# A nanobody on the helical face of a HEAT repeat protein

An alanine sits at the heart of this site on a bacterial HEAT repeat domain-containing protein. Its side chain is so small that a partner can both rest against its methyl group and reach its backbone, and the starting nanobody does both.

Target sequence: MMQASRNNLWLSKLTKIDLYQLIEEVKAGNSDAIAKATLFVAHESFGLWHNRARAKLCRHFKNHPPARENCDQMIDAVIQRLIDGRFSEQFIDQLSMAIRLDPKRMHAAAIAALTSEKAYVRRYAEQVIHILNSSSKAQLH

Starting nanobody: QLQLVESGGGLVQAGGSMRLSCAASRNIDNDIMGWHRQAPGKQRELVAKILDKHTAYADSVKGRFTISRDNTKNTVYLQMNSLKVEDTAVYYCAAVLVTSGPRYWGQGTQVTVSS

Predicted complex (target, then binder):
């Protein structure tokens, strides 16, 4: 059984070609690929194309949600990134996915993020609240 | 409304540990709970916050302090380890209600760290 840090090591070795293949297998509905992509989105990794691939996967899962367990794992990671201010370029696609998959948790997370000492975190939190207020009927007033 | 009561403060030697408790008058499972502190002559500052399983800490306490909660007791804790003299302050429990917005404060508990 791999520990989280050892799992993160193999994720950081994924190449651009590996990531393109992973994305295509996810789009085809491959369950092993969806499980791998969930880990990739939910864990930290560094490498060429990693942020772009993560954004692409989040855009896909926004419109084609995987099983609840996979969704919850990715949403947990997105919330922690927002609250800690641990995010980079293309984080907006992760937020968009999480908002679609669980607007109530993301509203609470945004309220928590509004107390951040980091101005850029507060700006992202405000954007989340704005998106929630302007979309679907039950969750937006 | 919401009542918050802190306890567990007192005098402790540097390098020691202490746990603060904050009892809430109602269920707080979906609220943002936090600890703030105010040292003499300084502004009140955030120490830690918790929403569900998600936590965040001030840089000055990260790795030494742990916020947690017990939902069955409507209680939030602050475990403080490796205490330093500069941690001396009045510690306040705070809640932010996600649905309504106002922040609630406890009365505070004094923590004094002696060298």

That alanine is target Ala112, which forms a nonpolar patch with Ala108, Ala109 and Ile111. A neighbouring target helix presents Asp76, Ile79, Gln80 and Ile83. Nanobody residues are numbered sequentially, not by an antibody scheme.

All structures and binding changes here are computed, not measured. Each variant is compared with the parent, meaning the best design so far, and every substitution is in the binder.

## The alanine patch and its surroundings

The first variant combines Ile32→Val and Met33→Val in CDR1 with Val98→Thr and Thr99→Lys in CDR3. Ile32 rests on target Ile111 and Ala112, and Val98 on Ala108, while the other two have no steady partner. The set is classed as affinity-reducing in the prediction. No reliable binding arrangement emerges. Thinner nonpolar cover over the patch may be responsible, but no single substitution can be blamed.

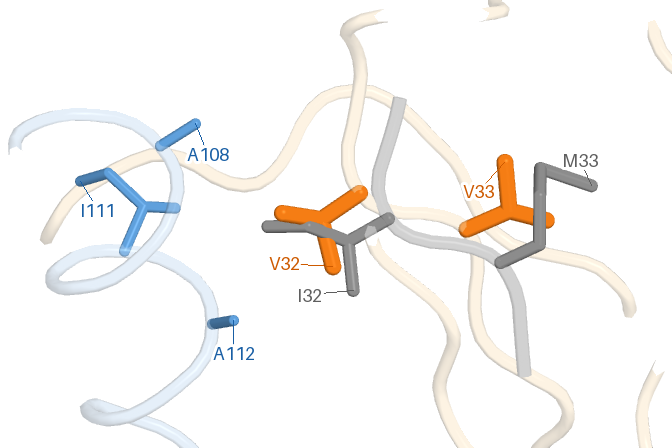
Ile32→Val and Met33→Val near target Ala108, Ile111 and Ala112, with old side chains gray, new ones orange and target residues blue. The close-ups each come from a single predicted structure, whose polar contacts are dashed; the discussion ignores those that don't recur across predictions.

Asp52→Gln changes a CDR2 residue without a steady contact, and the accompanying Val98→Asn replaces the valine on target Ala108. Together they are predicted to impair binding. The nanobody cannot be placed with confidence, perhaps because an amide is costly to bury against a methyl group.

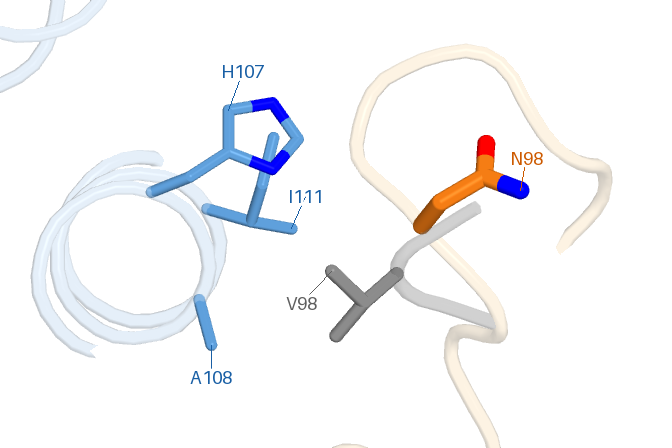
Val98→Asn, overlaid on the parent's pose, beside target His107, Ala108 and Ile111.

Lys49→Arg alters a CDR2 lysine that hydrogen-bonds to target Thr115 and the backbone of Ala112. The predicted direction of binding is downward, and the complex becomes uncertain. Since the charge is unchanged, the site seems to depend on geometry: lysine's compact amine may fit where a broad guanidinium group cannot.

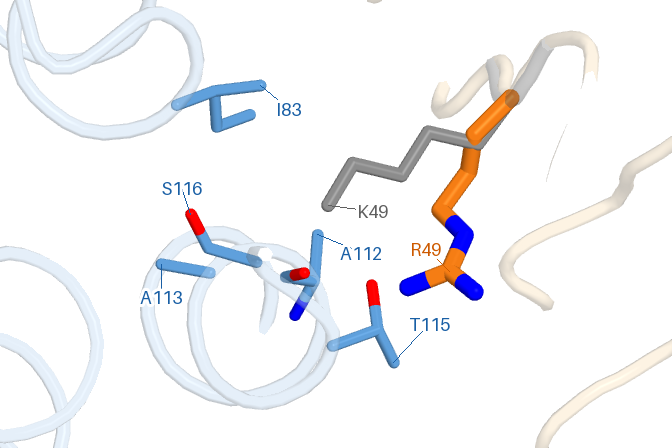
Lys49→Arg, overlaid on the parent's pose, near target Ala112, Ala113, Thr115 and Ser116.

Leu51→Asn and Val98→Tyr both act on the patch, where Leu51 covers target Ala108, Ala109 and Ala112, and Val98 meets Ala108. If they are applied, binding is expected to go down. No dependable structure results. Either a polar group over the alanines or a bulky ring beside them could be at fault.

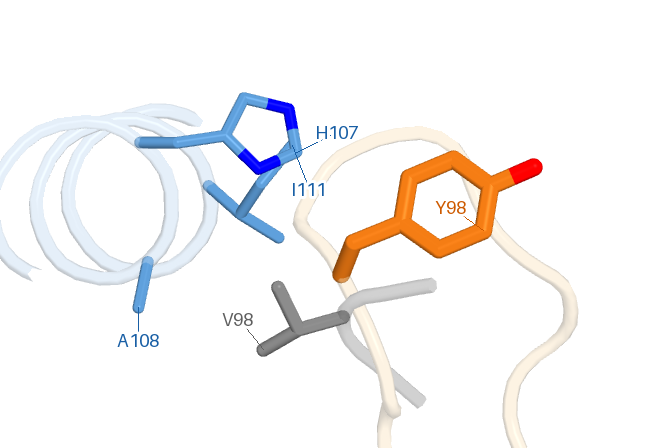
Val98→Tyr, overlaid on the parent's pose, with target His107, Ala108 and Ile111.

Ile28→Thr changes a CDR1 residue that makes no lasting contact with the target. With it in place, modelled binding is stronger than for the parent, and this variant becomes the new parent. Thr28 also stays clear of the target, while binder Leu51 loses its packing against Ala112 and binder Lys53 its packing against Asp76. The contacts do not explain the gain.

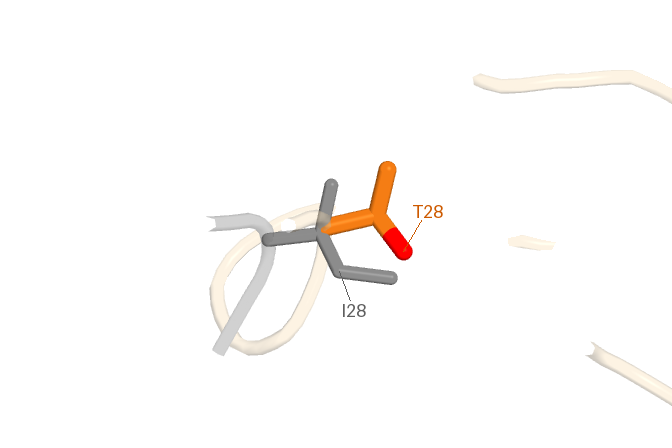
Ile28→Thr, with no target residue near enough to be drawn.

## Between the patch and the Asp76 helix

The next variant carries Ile32→Val, His54→Phe, Tyr57→Glu and Ser100→Thr. Ile32 touches target Ile111 and Ala112. His54, in CDR2, lies against Asp76 and Ile79 and hydrogen-bonds to Gln80, while the remaining two have no steady contacts. Binding is predicted to be enhanced, and all four substitutions are carried forward.

Val32 keeps the isoleucine's partners, Phe54 packs against target Asp76, Ile79 and Gln80 without the hydrogen bond, and Leu51 regains Ala112. Glu57 and Thr100 remain unengaged. A more hydrophobic ring plausibly suits Ile79, although its share of the gain is not isolated.

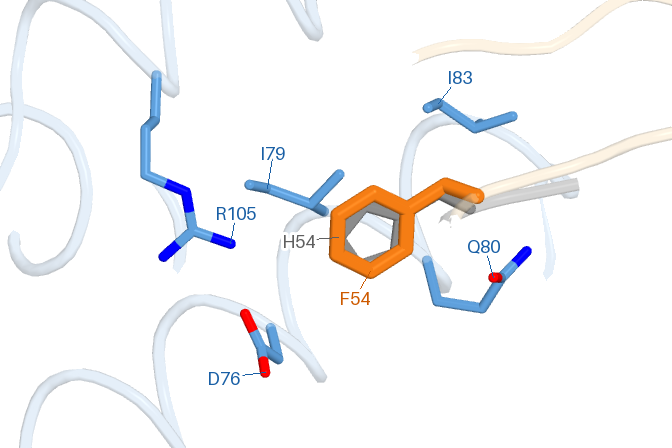
His54→Phe among target Asp76, Ile79, Gln80, Ile83 and Arg105.

Val32→Phe and Leu51→Ile reshape the side chains that meet over target Ala112, the first also touching Ile111 and the second Ala108 and Ala109. The computed classification is strongly affinity-reducing, with no well-defined complex. Both replacements are hydrophobic, so shape is the likely problem: a large ring or a shifted branch may hold the surfaces apart.

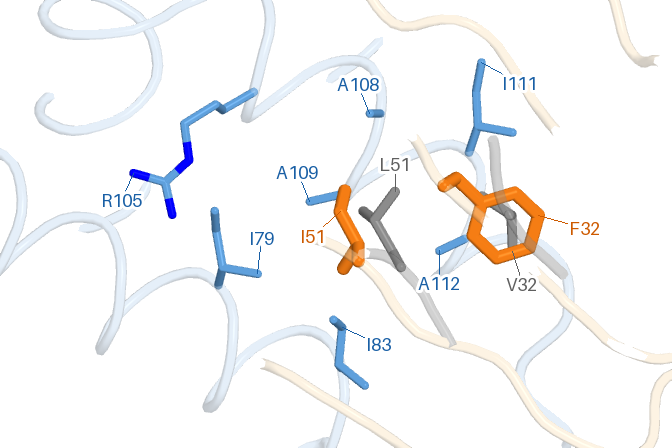
Leu51→Ile and Val32→Phe facing target Ala108, Ala109, Ile111 and Ala112.

Phe54→Tyr adds a hydroxyl to the ring lying on target Asp76, Ile79 and Gln80, while Thr99→Glu changes an unengaged CDR3 residue. The pair is predicted to improve binding, and both pass into the parent. Tyr54 keeps the ring's packing, extends it to Ile83, and hydrogen-bonds to target Asp76 and Arg105. Glu99 only grazes target Lys104. The hydrogen bonds, a weak charge attraction or both could account for the gain.

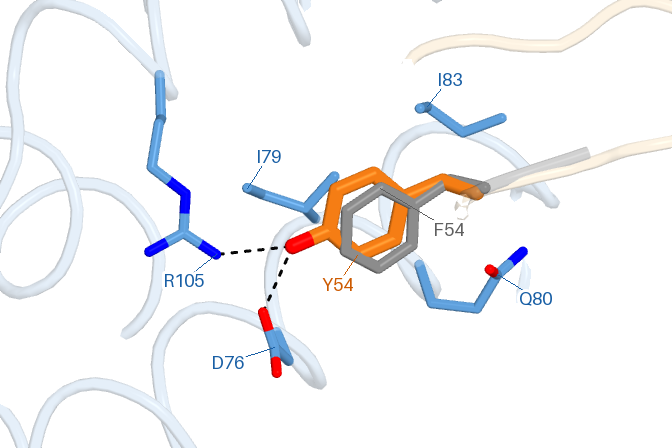
Phe54→Tyr with target Asp76, Ile79, Gln80, Ile83 and Arg105.

Lys49→Ile, Leu51→Phe, Tyr54→Arg and Val96→Thr come together. In the parent, Lys49 bonds to target Ala112 and Thr115, Leu51 covers Ala108 and Ala112, Tyr54 links Asp76 and Arg105, and Val96 touches Ile111. Predicted binding moves sharply downward, and no credible placement is found. Isoleucine cannot make the lysine's side-chain hydrogen bonds, but too much changes at once to assign a cause.

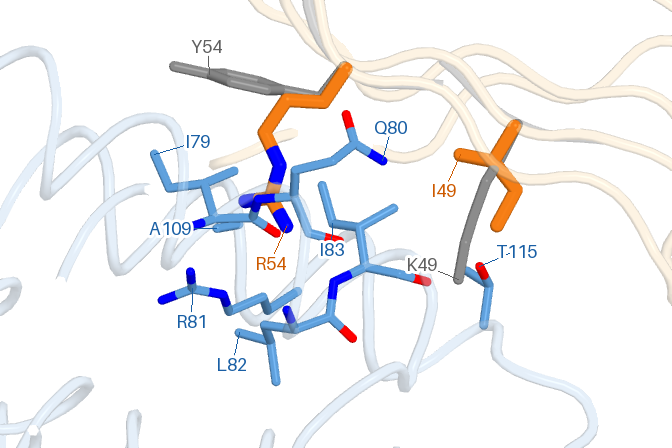
Tyr54→Arg and Lys49→Ile, overlaid on the parent's pose, near target Ile79, Gln80, Ile83 and Thr115.

## The Ile111 edge and the Ile79 surface

Gly101→Arg and Pro102→Glu replace CDR3 residues that have no steady hold on the target. When they are applied, computed binding goes up, and the variant takes over as parent. Arg101 lies against target Ile111, whereas Glu102 finds no partner. Arginine's long aliphatic stem may extend the nonpolar contact, though replacing glycine and proline could also reshape the loop.

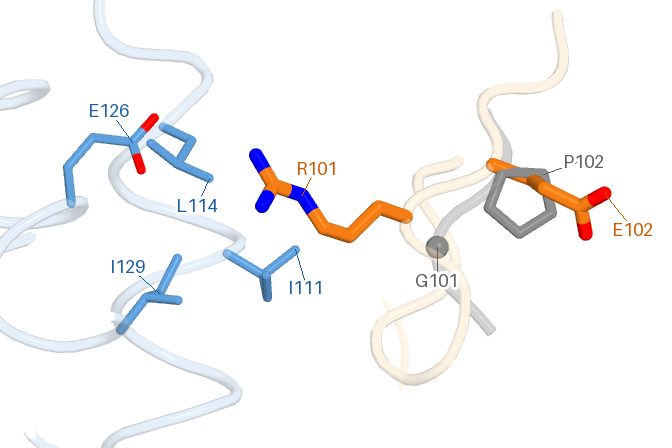
Gly101→Arg and Pro102→Glu near target Ile111, Leu114, Glu126 and Ile129.

Tyr54→Arg is next paired with Ala56→Val. The tyrosine bonds to target Asp76 and Arg105 and rests on Asp76 and Ile79, while the alanine touches Ile83. Modelled binding is much weaker than for the parent, and the interface is unresolved. Arginine may be repelled by target Arg105, or valine may crowd Ile83.

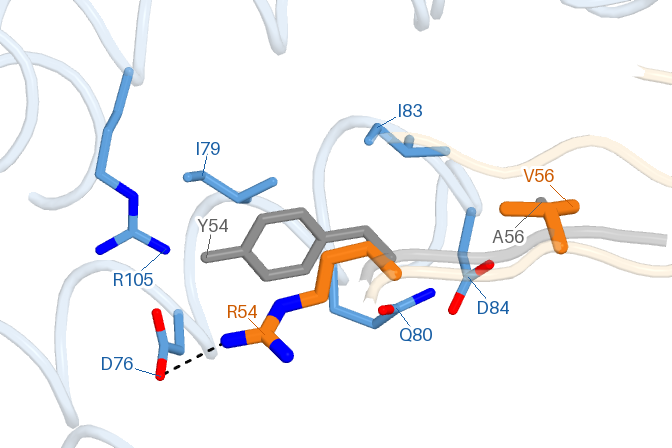
Tyr54→Arg and Ala56→Val beside target Asp76, Ile79, Ile83 and Arg105.

Tyr54→Phe, on its own, removes the hydroxyl that reaches target Asp76 and Arg105. Predicted binding is roughly maintained, and the parent keeps its tyrosine. Phe54 sits against Asp76, Ile79 and Gln80, and binder Leu51 picks up target Ile83. In this background the ring appears to matter more than its hydrogen bonds, which may only repay the cost of taking the hydroxyl out of water. This cautions against crediting the earlier gain to tyrosine alone.

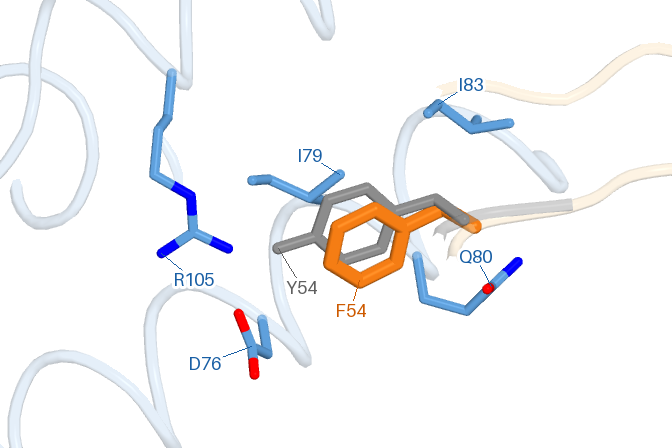
Tyr54→Phe among target Asp76, Ile79, Gln80, Ile83 and Arg105.

Val32→Glu, Leu51→Gly, Lys53→Ala and Arg101→Tyr span the site. Val32 and Leu51 cover the alanine patch, Lys53 forms a salt bridge with target Asp76, and Arg101 meets Ile111. The prediction classes the combination as strongly affinity-reducing and yields no trustworthy complex. A carboxylate on nonpolar surface, a cavity in place of leucine and a lost salt bridge are all plausible causes.

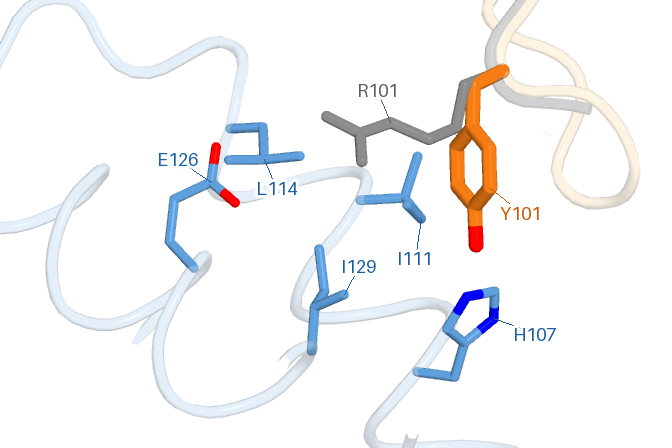
Arg101→Tyr, overlaid on the parent's pose, near target His107, Ile111, Leu114 and Glu126.

Thr28→Val, at a position away from the target, accompanies another Tyr54→Phe, which again removes the link to target Asp76 and Arg105. The pair is expected to make little difference to binding and is not retained. Phe54 packs as before and Leu51 again reaches Ile83, while binder Asp59 loses a salt bridge to target Lys118. That bridge seems either minor or compensated.

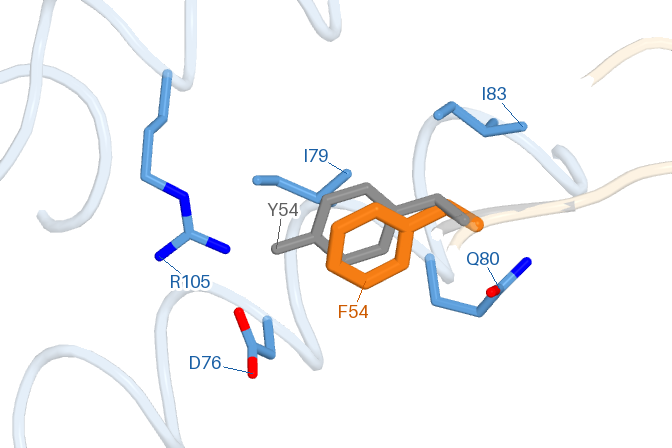
Tyr54→Phe facing target Asp76, Ile79, Gln80, Ile83 and Arg105.

Tyr54→His, Thr100→Ser and Arg101→Gly restore starting residues, alongside Val98→Thr. Tyr54 engages target Asp76, Ile79 and Arg105, Val98 touches Ala108 and Ile111, Arg101 also touches Ile111, and Thr100 is free. The expected direction of binding is downward.

His54 recovers its hydrogen bond to target Gln80, Thr98 holds only Ala108, and neither Ser100 nor Gly101 engages. Binder Val96 gains contact with Ile111 and Lys53 packs against Asp76, apparently without making up the loss. The withdrawal of positions 98 and 101 from Ile111 may contribute, as may the more polar ring.

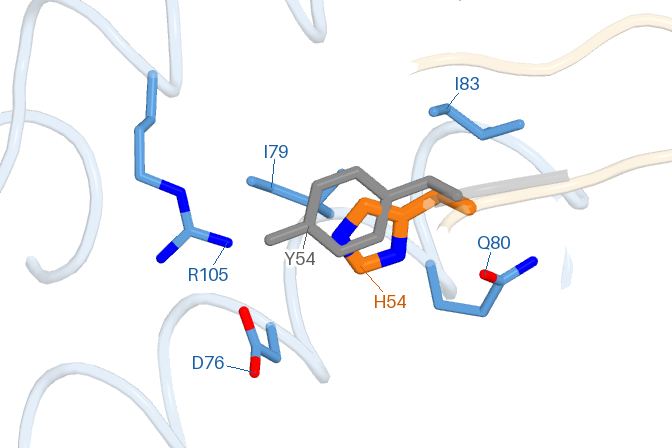
Tyr54→His with target Asp76, Ile79, Gln80, Ile83 and Arg105.

Tyr54→Arg is now made alone, replacing the ring that rests on target Ile79 and bonds to Asp76 and Arg105. With this substitution, binding is predicted to fall steeply. No convincing arrangement survives, so arginine here is enough to cause a large modelled loss. Although Asp76 might seem to invite a cation, binder Lys53 already pairs with it and target Arg105 is close. Crowded positive charge and lost ring packing are the likely penalties.

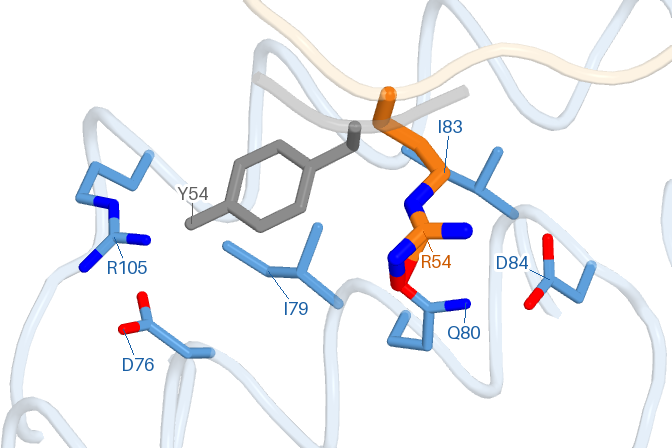
Tyr54→Arg near target Asp76, Ile79, Gln80, Asp84 and Arg105.

## Around Ala108

Val98→Ile enlarges the residue on target Ala108 and Ile111, and Arg101→Tyr replaces another partner of Ile111. With both in place, computed binding is weaker than for the parent. Yet Ile98 keeps the valine's contacts, and Tyr101 retains Ile111 while adding packing and a hydrogen bond to target His107. The contacts do not account for the decline, a reminder that added interactions need not be favorable overall.

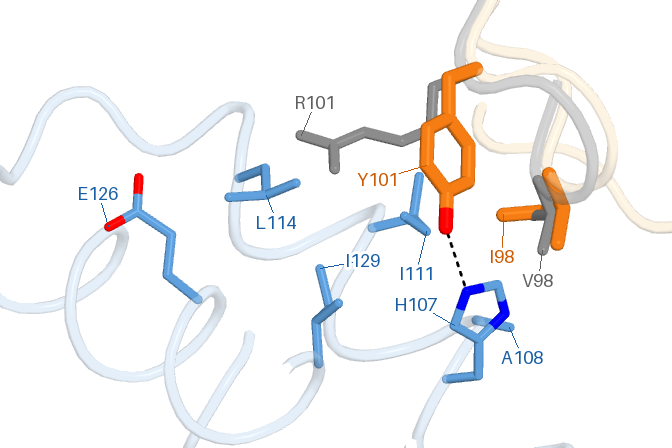
Arg101→Tyr and Val98→Ile beside target His107, Ala108, Ile111 and Glu126.

Leu51→Asp replaces the leucine over target Ala108 and Ala112, while Ala58→Leu enlarges a residue that just brushes Glu117. Binding is expected to be greatly reduced, and the nanobody has no settled position. Burying a carboxylate against alanines is a likely cost, although the added bulk at 58 is not tested separately.

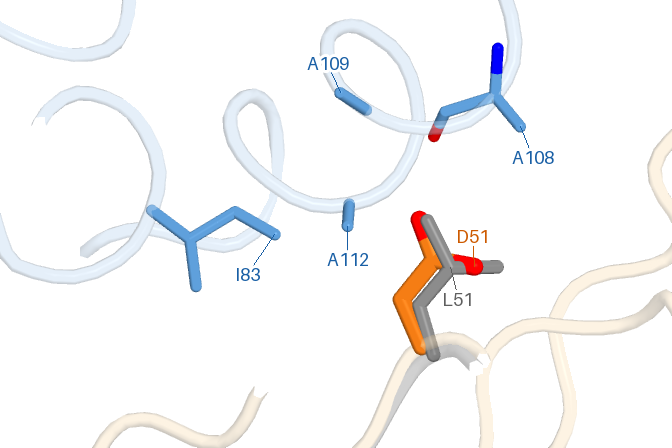
Leu51→Asp, overlaid on the parent's pose, with target Ile83, Ala108, Ala109 and Ala112.

## The interface as a whole

The best design is the parent established by Gly101→Arg and Pro102→Glu. It also carries Ile28→Thr, Ile32→Val, His54→Tyr, Tyr57→Glu, Thr99→Glu and Ser100→Thr. Its interface is modelled with confidence, and its predicted binding is far better than that of the starting nanobody.

Final sequence: QLQLVESGGGLVQAGGSMRLSCAASRNTDNDVMGWHRQAPGKQRELVAKILDKYTAEADSVKGRFTISRDNTKNTVYLQMNSLKVEDTAVYYCAAVLVETRERYWGQGTQVTVSS

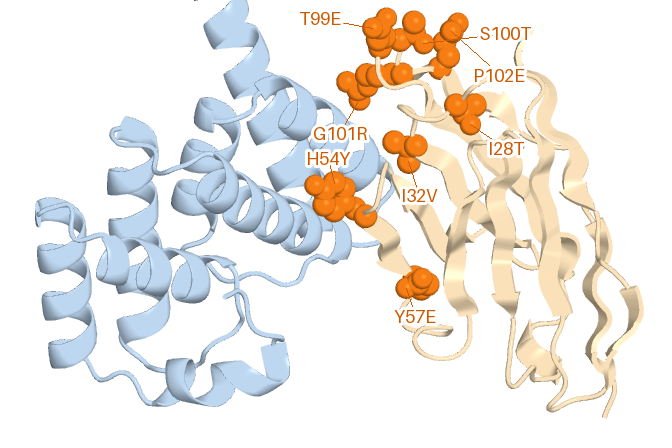
The final complex, with the target pale blue, the binder pale orange and side chains that differ from the start shown as orange spheres.

The predictions favor modest aliphatic side chains over the target's Ala108, Ile111 and Ala112, supplied by binder Val32, Leu51 and Val98, with Arg101 extending the cover of Ile111. They prefer lysine to arginine at binder position 49, where it reaches target Thr115 and the Ala112 backbone. On the neighbouring helix they favor an uncharged aromatic ring at binder position 54, with tyrosine and phenylalanine about equal. Around that ring, binder Lys53 pairs with Asp76, the Thr55 backbone bonds to Gln80, and Ala56 meets Ile83.

The clearest thing to avoid is arginine at 49 or 54, since each lowers predicted binding by itself. Polar, charged or bulkier replacements at 32, 51 and 98 also appear disfavored, though that evidence comes entirely from combined substitutions.